# Design review: an antibody Fv against CwlK

The starting design was an antibody Fv modelled against CwlK, a peptidoglycan L-alanyl-D-glutamate endopeptidase from Bacillus subtilis. All structures and outcomes here were computed from predicted interfaces, and none was measured.

Target: EWHSQNALQDMPVPSDLHPIVKQNADALKAAAANKGIDVVITEGFRSFKEQDELYKQGRTKKGNIVTYARGGESYHNYGLAIDFALQKKDGSIIWDMEYDGNQNGKSDWLEVVEIAKTLGFEWGGDWKRFKDYPHLEMIPN

Starting design: VH: QVQLVQSGAEVKKPGASVKVSCKAFGYNFLKSHIHWVRQAPGQGLEWVGWIFIYYGVKKYAQKFQGRVTMTRDTSISTAYMELSRLRSDDTAVYYCARALSGEGTPLIDVWGQGTMVTVSS VL: DIQMTQSPSSVSASVGDRVTIACRASQDISNFLNWYQQRPGKAPQLLIYAADNLESGVPSRFSGSGSGTDFTLTINSLQPEDFATYYCQQLSSGTITFGGGTKLEIK

Predicted complex (target, then binder):
């Protein structure tokens, strides 16, 4: 069973990444670096208000629709999610999931995801619906 | 098998309160929002609110604000909805339903069997 | 608030028929529209999400289309198990709103 061992109390809405999520994000970057892969965290905590503003894009504001979630509906709003991308030594950001920068015949992106899963993250690229390939999330327990 | 199992039917008098339970099986309960949706006899579906299980953060439809309380007990994977000051037009089947985080939030994909609440004088 | 209008409110059809059910939003909701099937005495079940994506396990005779304000659910070659009530659901406002339902009955 995957319910908590003790009943959780109501917790206040946080204003930053959960400490365990932060720790594991740092561990992810370190482990990826050991494989010659530079990871940048492109998004972490996002407040309810920031989420509502993001939701308006492509609806009441110009731009592409980038989220289906309103404030309180995204793990980012609770400090339980991070988004990542790859980075070259010149600082440029790589969003290409086929990129093999460490030249080991494997996708750097998927190697990062593999490490993330060993650290307890779940990957948005595995979702059945509305895949989100930069997205990693967890429930610290 | 992902499943939500609700408590049994209730008959109440006007002015009373009812508390409906919703027990989750087959997935990590902490990861979900639980929505409550009701359906009066012969009528359509009406959203009542949601609770995010891990934090206990809630959002209620304005119509129910002040009369509804959503809670959970994570040690037994159970969500609750309590509706107070009942009136005859609260007679409905009350459903719990999950929206699993990240899988198309706020997309509802699994529903409980429903709990009939009848309010009569 | 965004109002969802379903039409028709009921339709009578025979096994093997093609049926189209419409849902209209009072404002542009992009593709944020889901369809649910509710068989008599049962809870609703997700059928189609984001206007035109079939939920896993849903037969291919179901399809969805539309964006903006006008959406349709189409059932090709009706089967006996398809006689149910169908609800659209919009996700674009600050609250979740369901359409009034379309009851599909055997002729």
């Amino acid at each position: 069973e995957w319910h908590s061992q003790n009943a959780l109390q109501d917790m206040p809405v946080p204003s930053d990444l959960h400490p365990i999520v932060k720790q594991n994000a740092d561990a992810l970057k370190a482990a990826a670096a050991n494989k010659g892969i530079d990871v940048v965290i492109t998004e972490g905590f996002r407040s309810f208000k920031e989420q509502d503003e993001l939701y308006k894009q492509g609806r009441t504001k110009k731009g592409n629709i980038v989220t289906y979630a309103r404030g309180g509906e995204s793990y980012h709003n609770y400090g339980l999610a991070i988004d990542f991308a790859l980075q070259k030594k010149d600082g440029s950001i790589i969003w290409d999931m086929e990129y093999d920068g460490n030249q080991n015949g494997k996708s750097d992106w998927l190697e990062v995801v593999e490490i993330a899963k060993t650290l307890g993250f779940e990957w948005g690229g595995d979702w059945k619906r509305f895949k989100d390939y930069p997205h990693l999330e967890m429930i610290p327990n | 098998q992902v499943q939500l199992v609700q408590s049994g039917a209730e008959v109440k008098k006007p002015g009373a309160s009812v508390k409906v339970s919703c027990k989750a099986f087959g997935y990590n309960f902490l990861k979900s929002h639980i929505h409550w949706v009701r359906q009066a006899p012969g009528q359509g579906l009406e959203w009542v609110g949601w609770i995010f299980i891990y934090y206990g953060v809630k959002k209620y439809a304005q119509k129910f604000q002040g009369r509804v309380t959503m809670t959970r007990d994570t040690s037994i994977s159970t969500a609750y909805m309590e509706l107070s000051r009942l009136r005859s037009d609260d007679t409905a089947v009350y459903y719990c339903a999950r929206a699993l985080s990240g899988e198309g939030t706020p997309l509802i994909d699994v529903w409980g069997q429903g709990t009939m609440v009848t309010v009569s004088s | 608030d965004i109002q969802m209008t379903q039409s028709p409110s009921s339709v009578s059809a025979s096994v093997g028929d093609r049926v189209t059910i419409a849902c209209r939003a009072s404002q542009d909701i992009s593709n944020f529209l889901n369809w649910y099937q509710q068989r008599p005495g049962k809870a609703p079940q997700l059928l189609i999400y984001a206007a035109d994506n079939l939920e896993s396990g849903v037969p291919s005779r179901f399809s969805g289309s539309g964006s903006g304000t006008d959406f349709t659910l189409t059932i090709n070659s009706l089967q006996p198990e398809d006689f149910a009530t169908y609800y659209c659901q919009q996700l674009s406002s600050g609250t979740i709103t369901f359409g009034g339902g379309t009851k599909l009955e055997i002729k």

Binder residues are marked HC (heavy chain) or LC (light chain), and unmarked residues are the target's. Numbering is sequential along each chain, without an antibody scheme.

HC Phe52, HC Tyr54 and HC Tyr55, in CDR-H2, lay on a largely hydrophobic patch including Leu8, Met11, Tyr78 and Leu80. HC Lys31 paired with Glu122, while acidic side chains from both chains met Arg129. LC Phe32 rested against Arg59, Ile65 and Tyr68. Each round was built on, and compared with, the best design so far, called the parent.

## 1. HC G102S and LC S30Y

These changes were predicted to leave affinity about the same. HC Ser102 added packing against Tyr75 and Trp127 and a hydrogen bond to Glu137, while LC Tyr30 reached Arg59 and the Thr60 backbone. The added contacts brought no clear benefit, and the parent stayed.

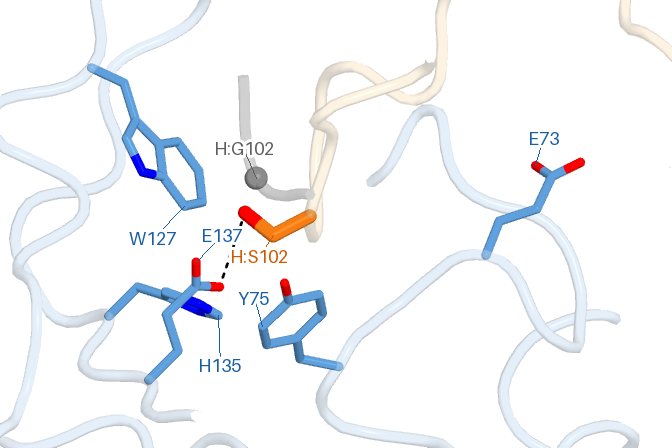
HC G102S near Tyr75, Trp127 and Glu137, with the old side chain gray, the new one orange and target residues blue. Here and below, any dashes link polar atoms that lie close in one sampled model; the text counts only contacts that most of the models share.

## 2. HC L30F and LC G94Y

Taken together, these changes appeared to slightly disfavor predicted binding, and were dropped. HC Phe30 kept the leucine's contact with Ile139 and added His3, Ser4 and Leu8. LC Tyr94, like the glycine, only grazed the target. The contacts did not explain the small decline.

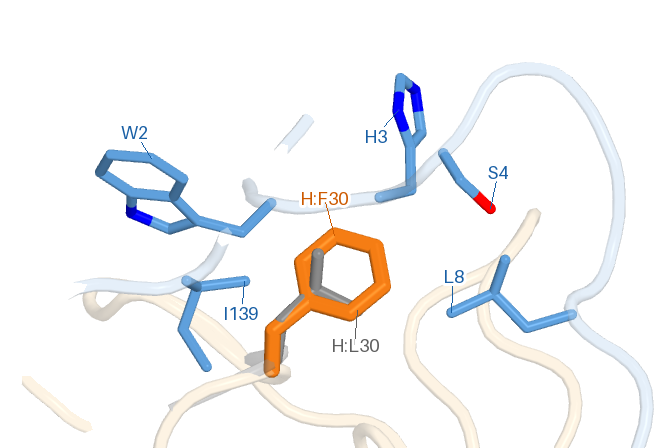
HC L30F with target His3, Ser4, Leu8 and Ile139.

## 3. HC G102S, LC S30Y and LC S92Y

Against the parent, predicted binding was a tie, so nothing carried forward. Both new tyrosines leaned on Arg59, and LC Tyr92 retained the backbone hydrogen bond to target Tyr55. The HC Ser102 backbone bonded to Trp127. Since round 1 also tied, LC S92Y seemed to add little here.

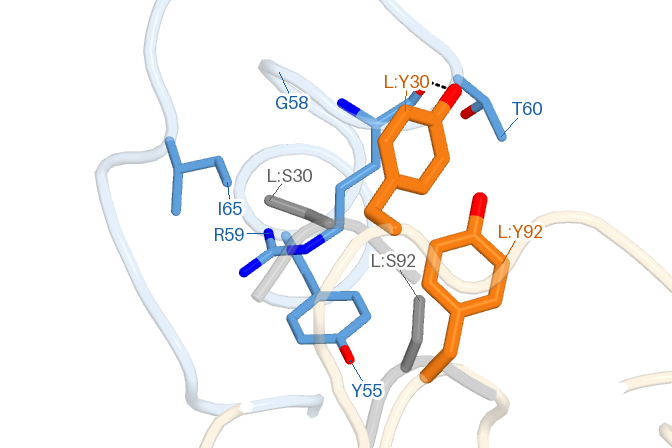
LC S92Y and LC S30Y with target Tyr55, Arg59 and Thr60.

## 4. HC Y54R, HC G102S and LC S92N

With these changes, the binder was predicted to hold the target less firmly, and the parent remained. HC Arg54 still reached Leu8, Met11 and the Pro140 backbone, but lost the tyrosine's packing against Leu80, Ile139 and Pro140. Both other changes gained hydrogen bonds, so replacing a ring with a charge in this hydrophobic patch was the likeliest cost.

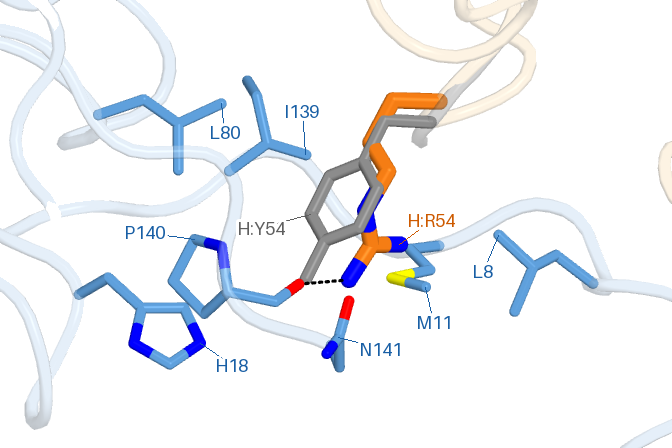
HC Y54R with target Leu8, Met11, Leu80, Ile139 and Pro140.

## 5. HC Y27I and LC S30M

This pair spared predicted affinity without improving it, and was not kept. HC Ile27 gave up a marginal contact with Trp2. LC Met30 settled against Ile65 and Tyr68, where serine had only brushed Ile65. Both positions looked fairly tolerant.

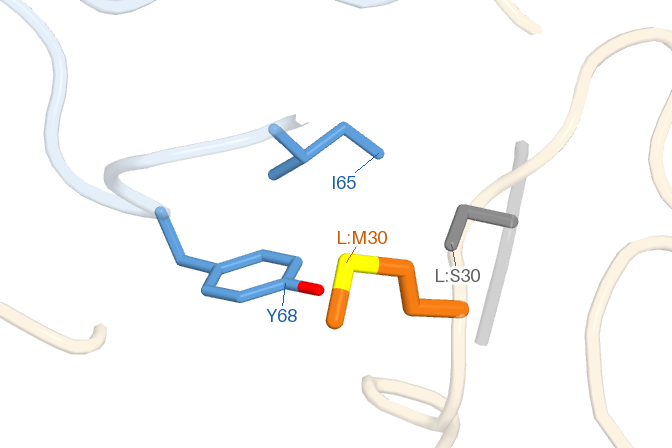
LC S30M beside target Ile65 and Tyr68.

## 6. HC N28Y and HC F52D

Together, these changes appeared to strongly disfavor computed binding, and were discarded. In the parent, HC Asn28 touched Trp2 and HC Phe52 lay against Tyr75, Tyr78 and Leu80. The variant could not be placed reliably, leaving its contacts unknown. A carboxylate would plausibly suit the phenylalanine's site poorly, but neither change was tested alone.

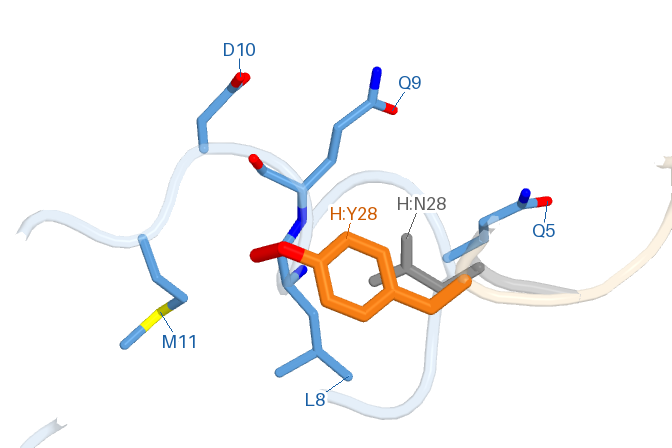
HC N28Y near target Gln5, Leu8 and Gln9, with the old binder laid onto the new pose.

## 7. HC H33E and LC F32D

This variant tied with the parent in predicted binding, and the parent stood. LC Asp32 exchanged the ring's contacts for a hydrogen bond to target Tyr55 and a salt bridge with Arg70. HC Glu33 lost the histidine's hold on the Gly72 backbone and Glu73. A gain and a loss may have cancelled.

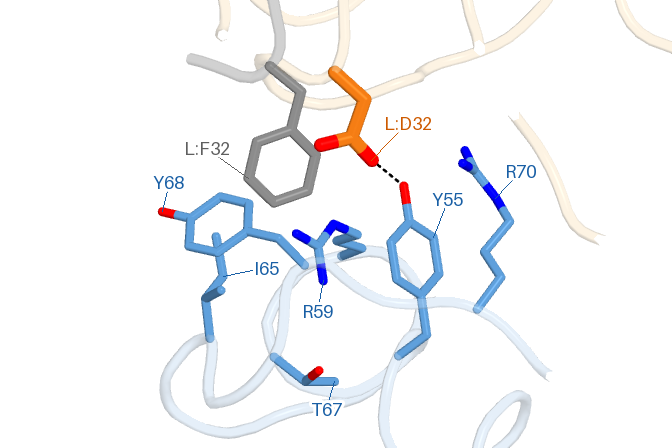
LC F32D with target Tyr55, Arg59, Tyr68 and Arg70.

## 8. HC P106K, LC F32W and LC Y49I

With these three changes, the modelled binder held the target about as firmly, and none was adopted. HC Lys106 contacted Tyr68 instead of Glu73. LC Trp32 kept Tyr68 but traded Arg59 and Ile65 for Phe130. LC Ile49 preserved the contacts with Arg129 and Phe130, suggesting that a ring was dispensable there.

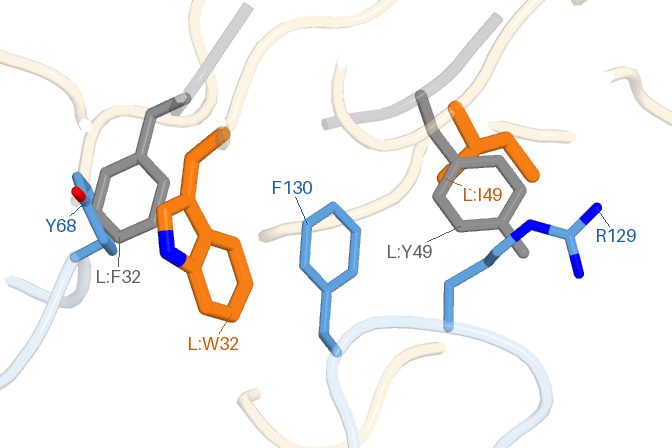
LC F32W and LC Y49I near target Tyr68, Arg129 and Phe130, with the old binder superimposed on the new pose.

## 9. HC Y27L and HC L107Y

These changes compromised predicted affinity and were dropped. HC Tyr107 lost the leucine's packing against Arg129 and only skimmed Tyr68 and Phe130. HC Leu27 lost a faint contact with Trp2. Isoleucine had done likewise in the round 5 tie, making the bulkier HC Tyr107 the likelier cause.

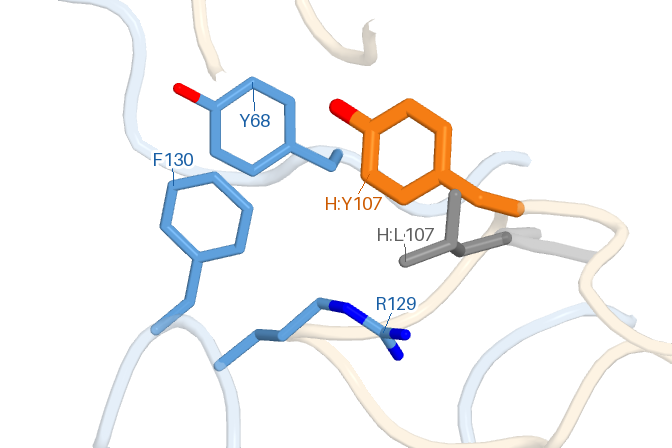
HC L107Y with target Tyr68, Arg129 and Phe130.

## 10. HC K31L and HC S101H

As a pair, these appeared to disfavor predicted binding, so the parent stayed. HC Leu31 kept the backbone bond to Tyr75 and packed against it and Ile139, but forfeited the Glu122 salt bridge. HC His101 kept Tyr75 and added Glu73, while HC Trp50 lost Gly72 and Glu73. Either the missing charge or the local rearrangement could have mattered.

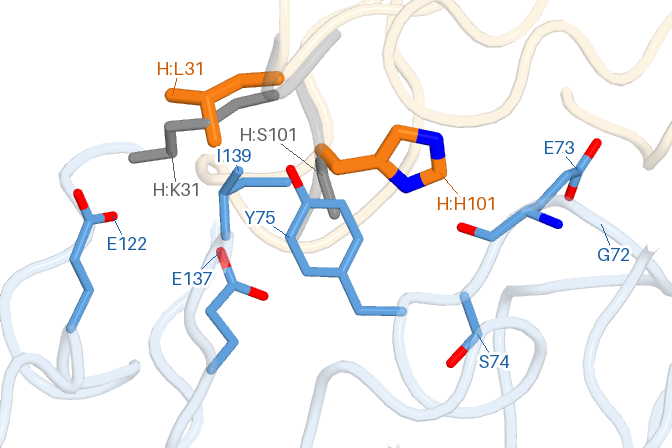
HC S101H and HC K31L with target Glu73, Tyr75, Glu122 and Ile139.

## 11. HC Y55V, HC G56R and LC S92I

In predicted binding, the advantage went to the parent by a wide margin. HC Tyr55 had spanned Met11, Pro12, Pro14, Tyr78 and Leu80, whereas valine reached only Tyr78, and the pose shifted. HC Arg56 gained a salt bridge with Asp10, and LC Ile92 packed against target Tyr55 and Arg59. These apparently could not make up for the lost ring and hydrogen bonds.

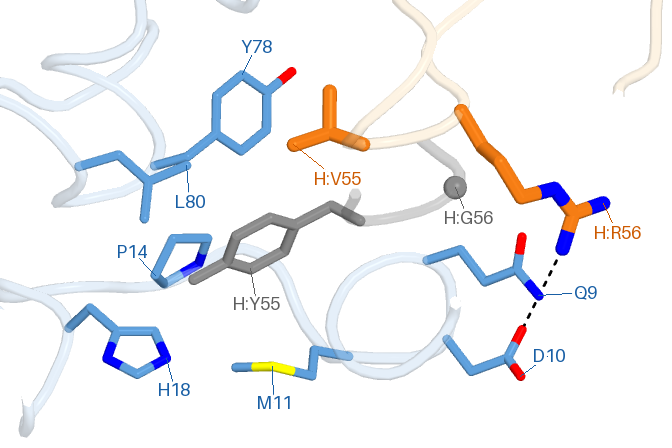
HC Y55V and HC G56R with target Asp10, Met11, Tyr78 and Leu80.

## 12. LC F32D and LC L91S

With these changes, the binder was predicted to hold the target more firmly, and it became the parent. LC Asp32 replaced aromatic packing with a hydrogen bond to target Tyr55 and a salt bridge with Arg59. The LC Ser91 backbone bonded to Arg70, where leucine had made no stable contact, and LC Asn31 gained a bond to Tyr68.

An acid plausibly suited this arginine-bearing surface. However, LC F32D had only tied alongside HC H33E, so its own share remained uncertain.

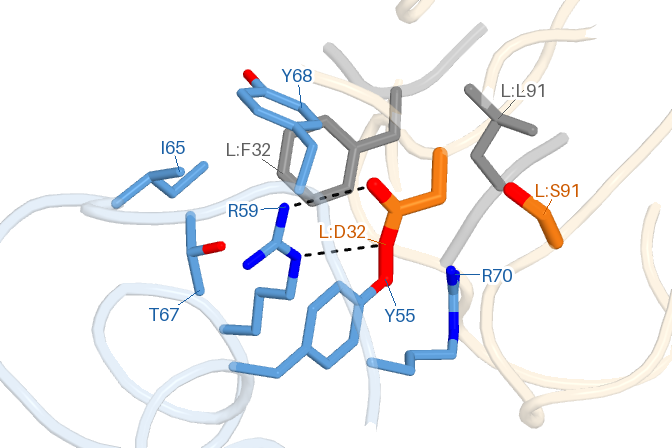
LC F32D and LC L91S with target Tyr55, Arg59, Tyr68 and Arg70.

## 13. HC E103G, HC T105I and LC S92Y

These changes slightly boosted predicted affinity, and all were carried forward. HC Ile105 added Tyr68 to the threonine's contact with Phe130. LC Tyr92 packed against target Tyr55 and Arg59, where this parent's serine made only glancing contact. HC Gly103 removed a side chain that was by then scarcely engaged. Broader packing may have supplied the small gain.

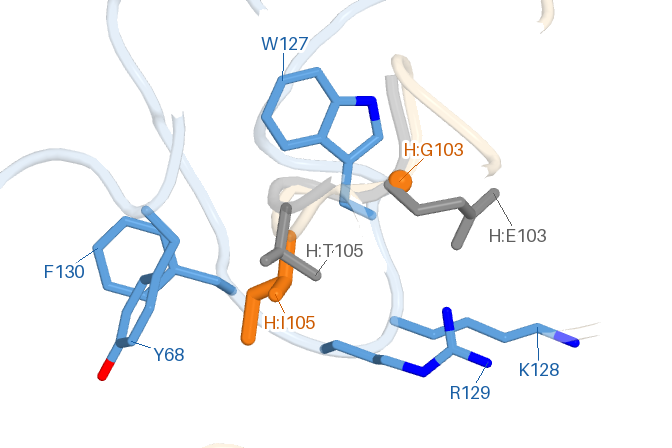
HC E103G and HC T105I with target Tyr68, Trp127, Arg129 and Phe130.

## 14. HC L30E, HC H33L and LC S30D

In combination, these appeared to strongly disfavor predicted binding, and were rejected. HC Glu30 left Ile139 for Leu8, and HC Leu33 lost the Gly72 hydrogen bond and Glu73 packing. LC Asp30 formed a salt bridge with Arg59 as LC Asp32 lost its own, suggesting that the acids competed. No single change could be blamed.

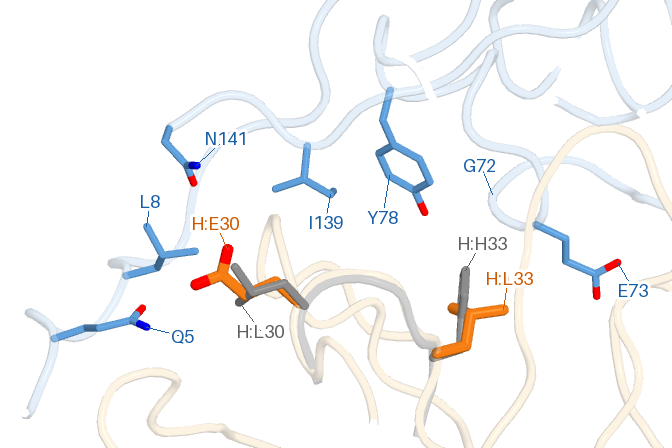
HC L30E and HC H33L with target Leu8, Gly72, Glu73 and Ile139.

## 15. LC S91D and LC S93W

Against this variant, the parent kept the advantage in computed binding. LC Asp91 turned a marginal contact with Arg70 into a salt bridge, while LC Trp93 remained as peripheral as the serine. Elsewhere, HC Ile105 lost Phe130 and HC Leu107 lost Arg129, which may have outweighed the new charge pair.

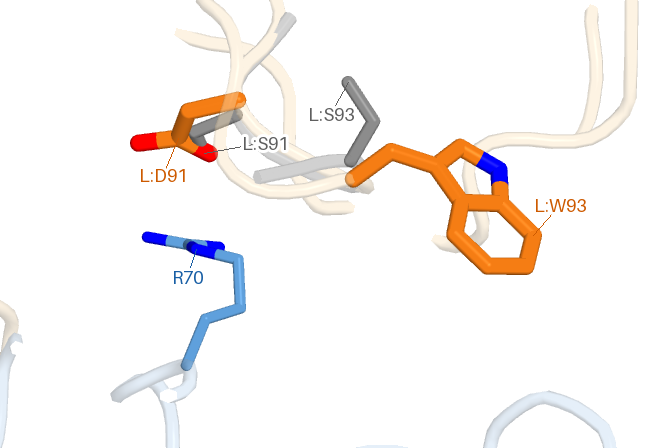
LC S91D and LC S93W beside target Arg70.

## 16. HC G102S and HC L107V

With this pair, the modelled binder held the target more firmly and became the parent. HC Ser102 kept the glycine's backbone bond to Trp127 and added packing there. The smaller HC Val107 still touched Arg129, which gained a backbone bond to HC Gly103 and contact with HC Ile105. Earlier variants carrying HC G102S had not improved, so the gain probably depended on the valine or on the changes already adopted.

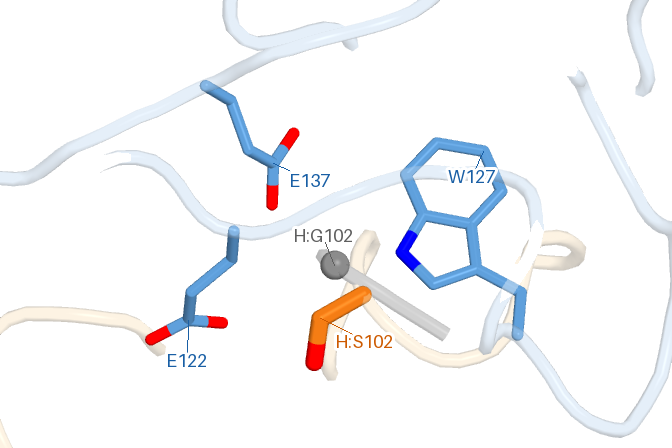
HC G102S with target Glu122, Trp127 and Glu137.

## 17. HC V57L and LC E55Y

These changes severely compromised predicted affinity and were dropped. LC Tyr55 lost the glutamate's salt bridge with Arg129. HC Leu57 kept Val13 and Tyr78, but nearby HC Tyr54 lost Met11 and picked up His3. The broken salt bridge was a plausible cause, though a disturbed CDR-H2 may have contributed.

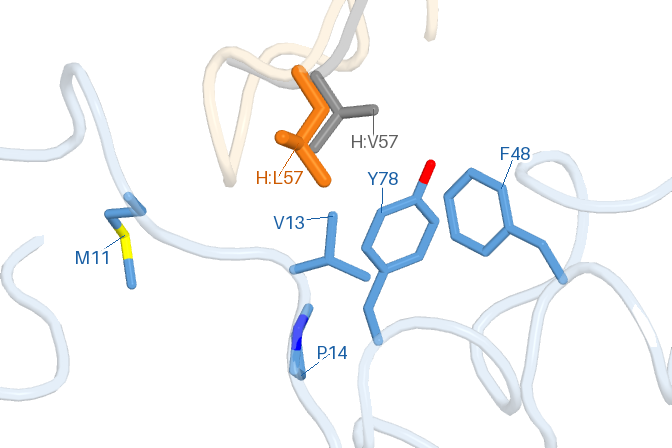
HC V57L with target Met11, Val13 and Tyr78.

## 18. HC Y55I and HC I105Y

Taken together, these appeared to disfavor predicted binding, and the parent stayed. HC Ile55 retained Met11 and Tyr78 but lost Pro14, Leu80 and the hydrogen bond to the Tyr78 backbone. HC Tyr105 kept Tyr68 while losing Arg129 and Phe130. Both sites lost packing, and either could have caused the decline.

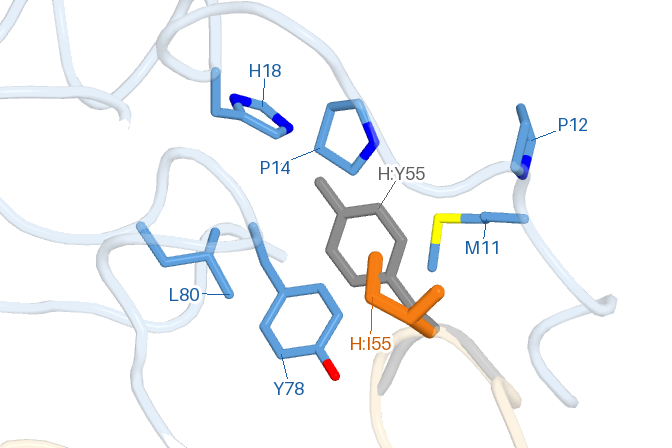
HC Y55I with target Met11, Pro14, Tyr78 and Leu80.

## What the predictions favored

The best design came from round 16. It carried HC G102S, E103G, T105I and L107V, plus LC F32D, L91S and S92Y. Its predicted binding was far better than the starting design's, and its interface was modelled with confidence.

Final design: VH: QVQLVQSGAEVKKPGASVKVSCKAFGYNFLKSHIHWVRQAPGQGLEWVGWIFIYYGVKKYAQKFQGRVTMTRDTSISTAYMELSRLRSDDTAVYYCARALSSGGIPVIDVWGQGTMVTVSS VL: DIQMTQSPSSVSASVGDRVTIACRASQDISNDLNWYQQRPGKAPQLLIYAADNLESGVPSRFSGSGSGTDFTLTINSLQPEDFATYYCQQSYSGTITFGGGTKLEIK

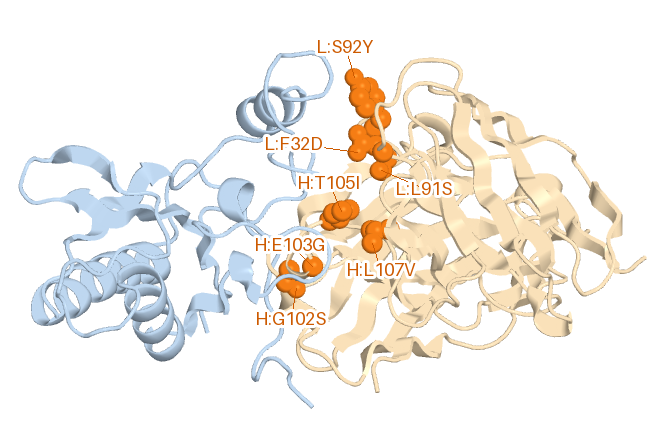
The whole final complex, with the target pale blue, the binder pale orange and side chains that differ from the start as orange spheres.

On the hydrophobic patch, the predictions favored keeping the aromatic HC Phe52, HC Tyr54 and HC Tyr55. Every variant with a charged or aliphatic replacement there fared worse, although each carried other changes too. Nearby, the best design retained a hydrophobic HC Leu30 against Ile139 and HC His33 bonded to Gly72.

Elsewhere they favored matched charges: HC Lys31 with Glu122, LC Glu55 with Arg129, and LC Asp32 with Arg59, accompanied by a small LC Ser91. In CDR-H3, they preferred small residues at HC 102 and 103, with the backbone bonding to Trp127, Arg129 and Phe130, and branched aliphatic ones at HC 105 and 107.

The predictions argued against tyrosine at HC 105 or 107, and against extra acids at LC 30 or 91, though again only in combinations. New salt bridges did not rescue the variants in rounds 11, 14 and 15, so an added contact was best judged alongside whatever was lost with it.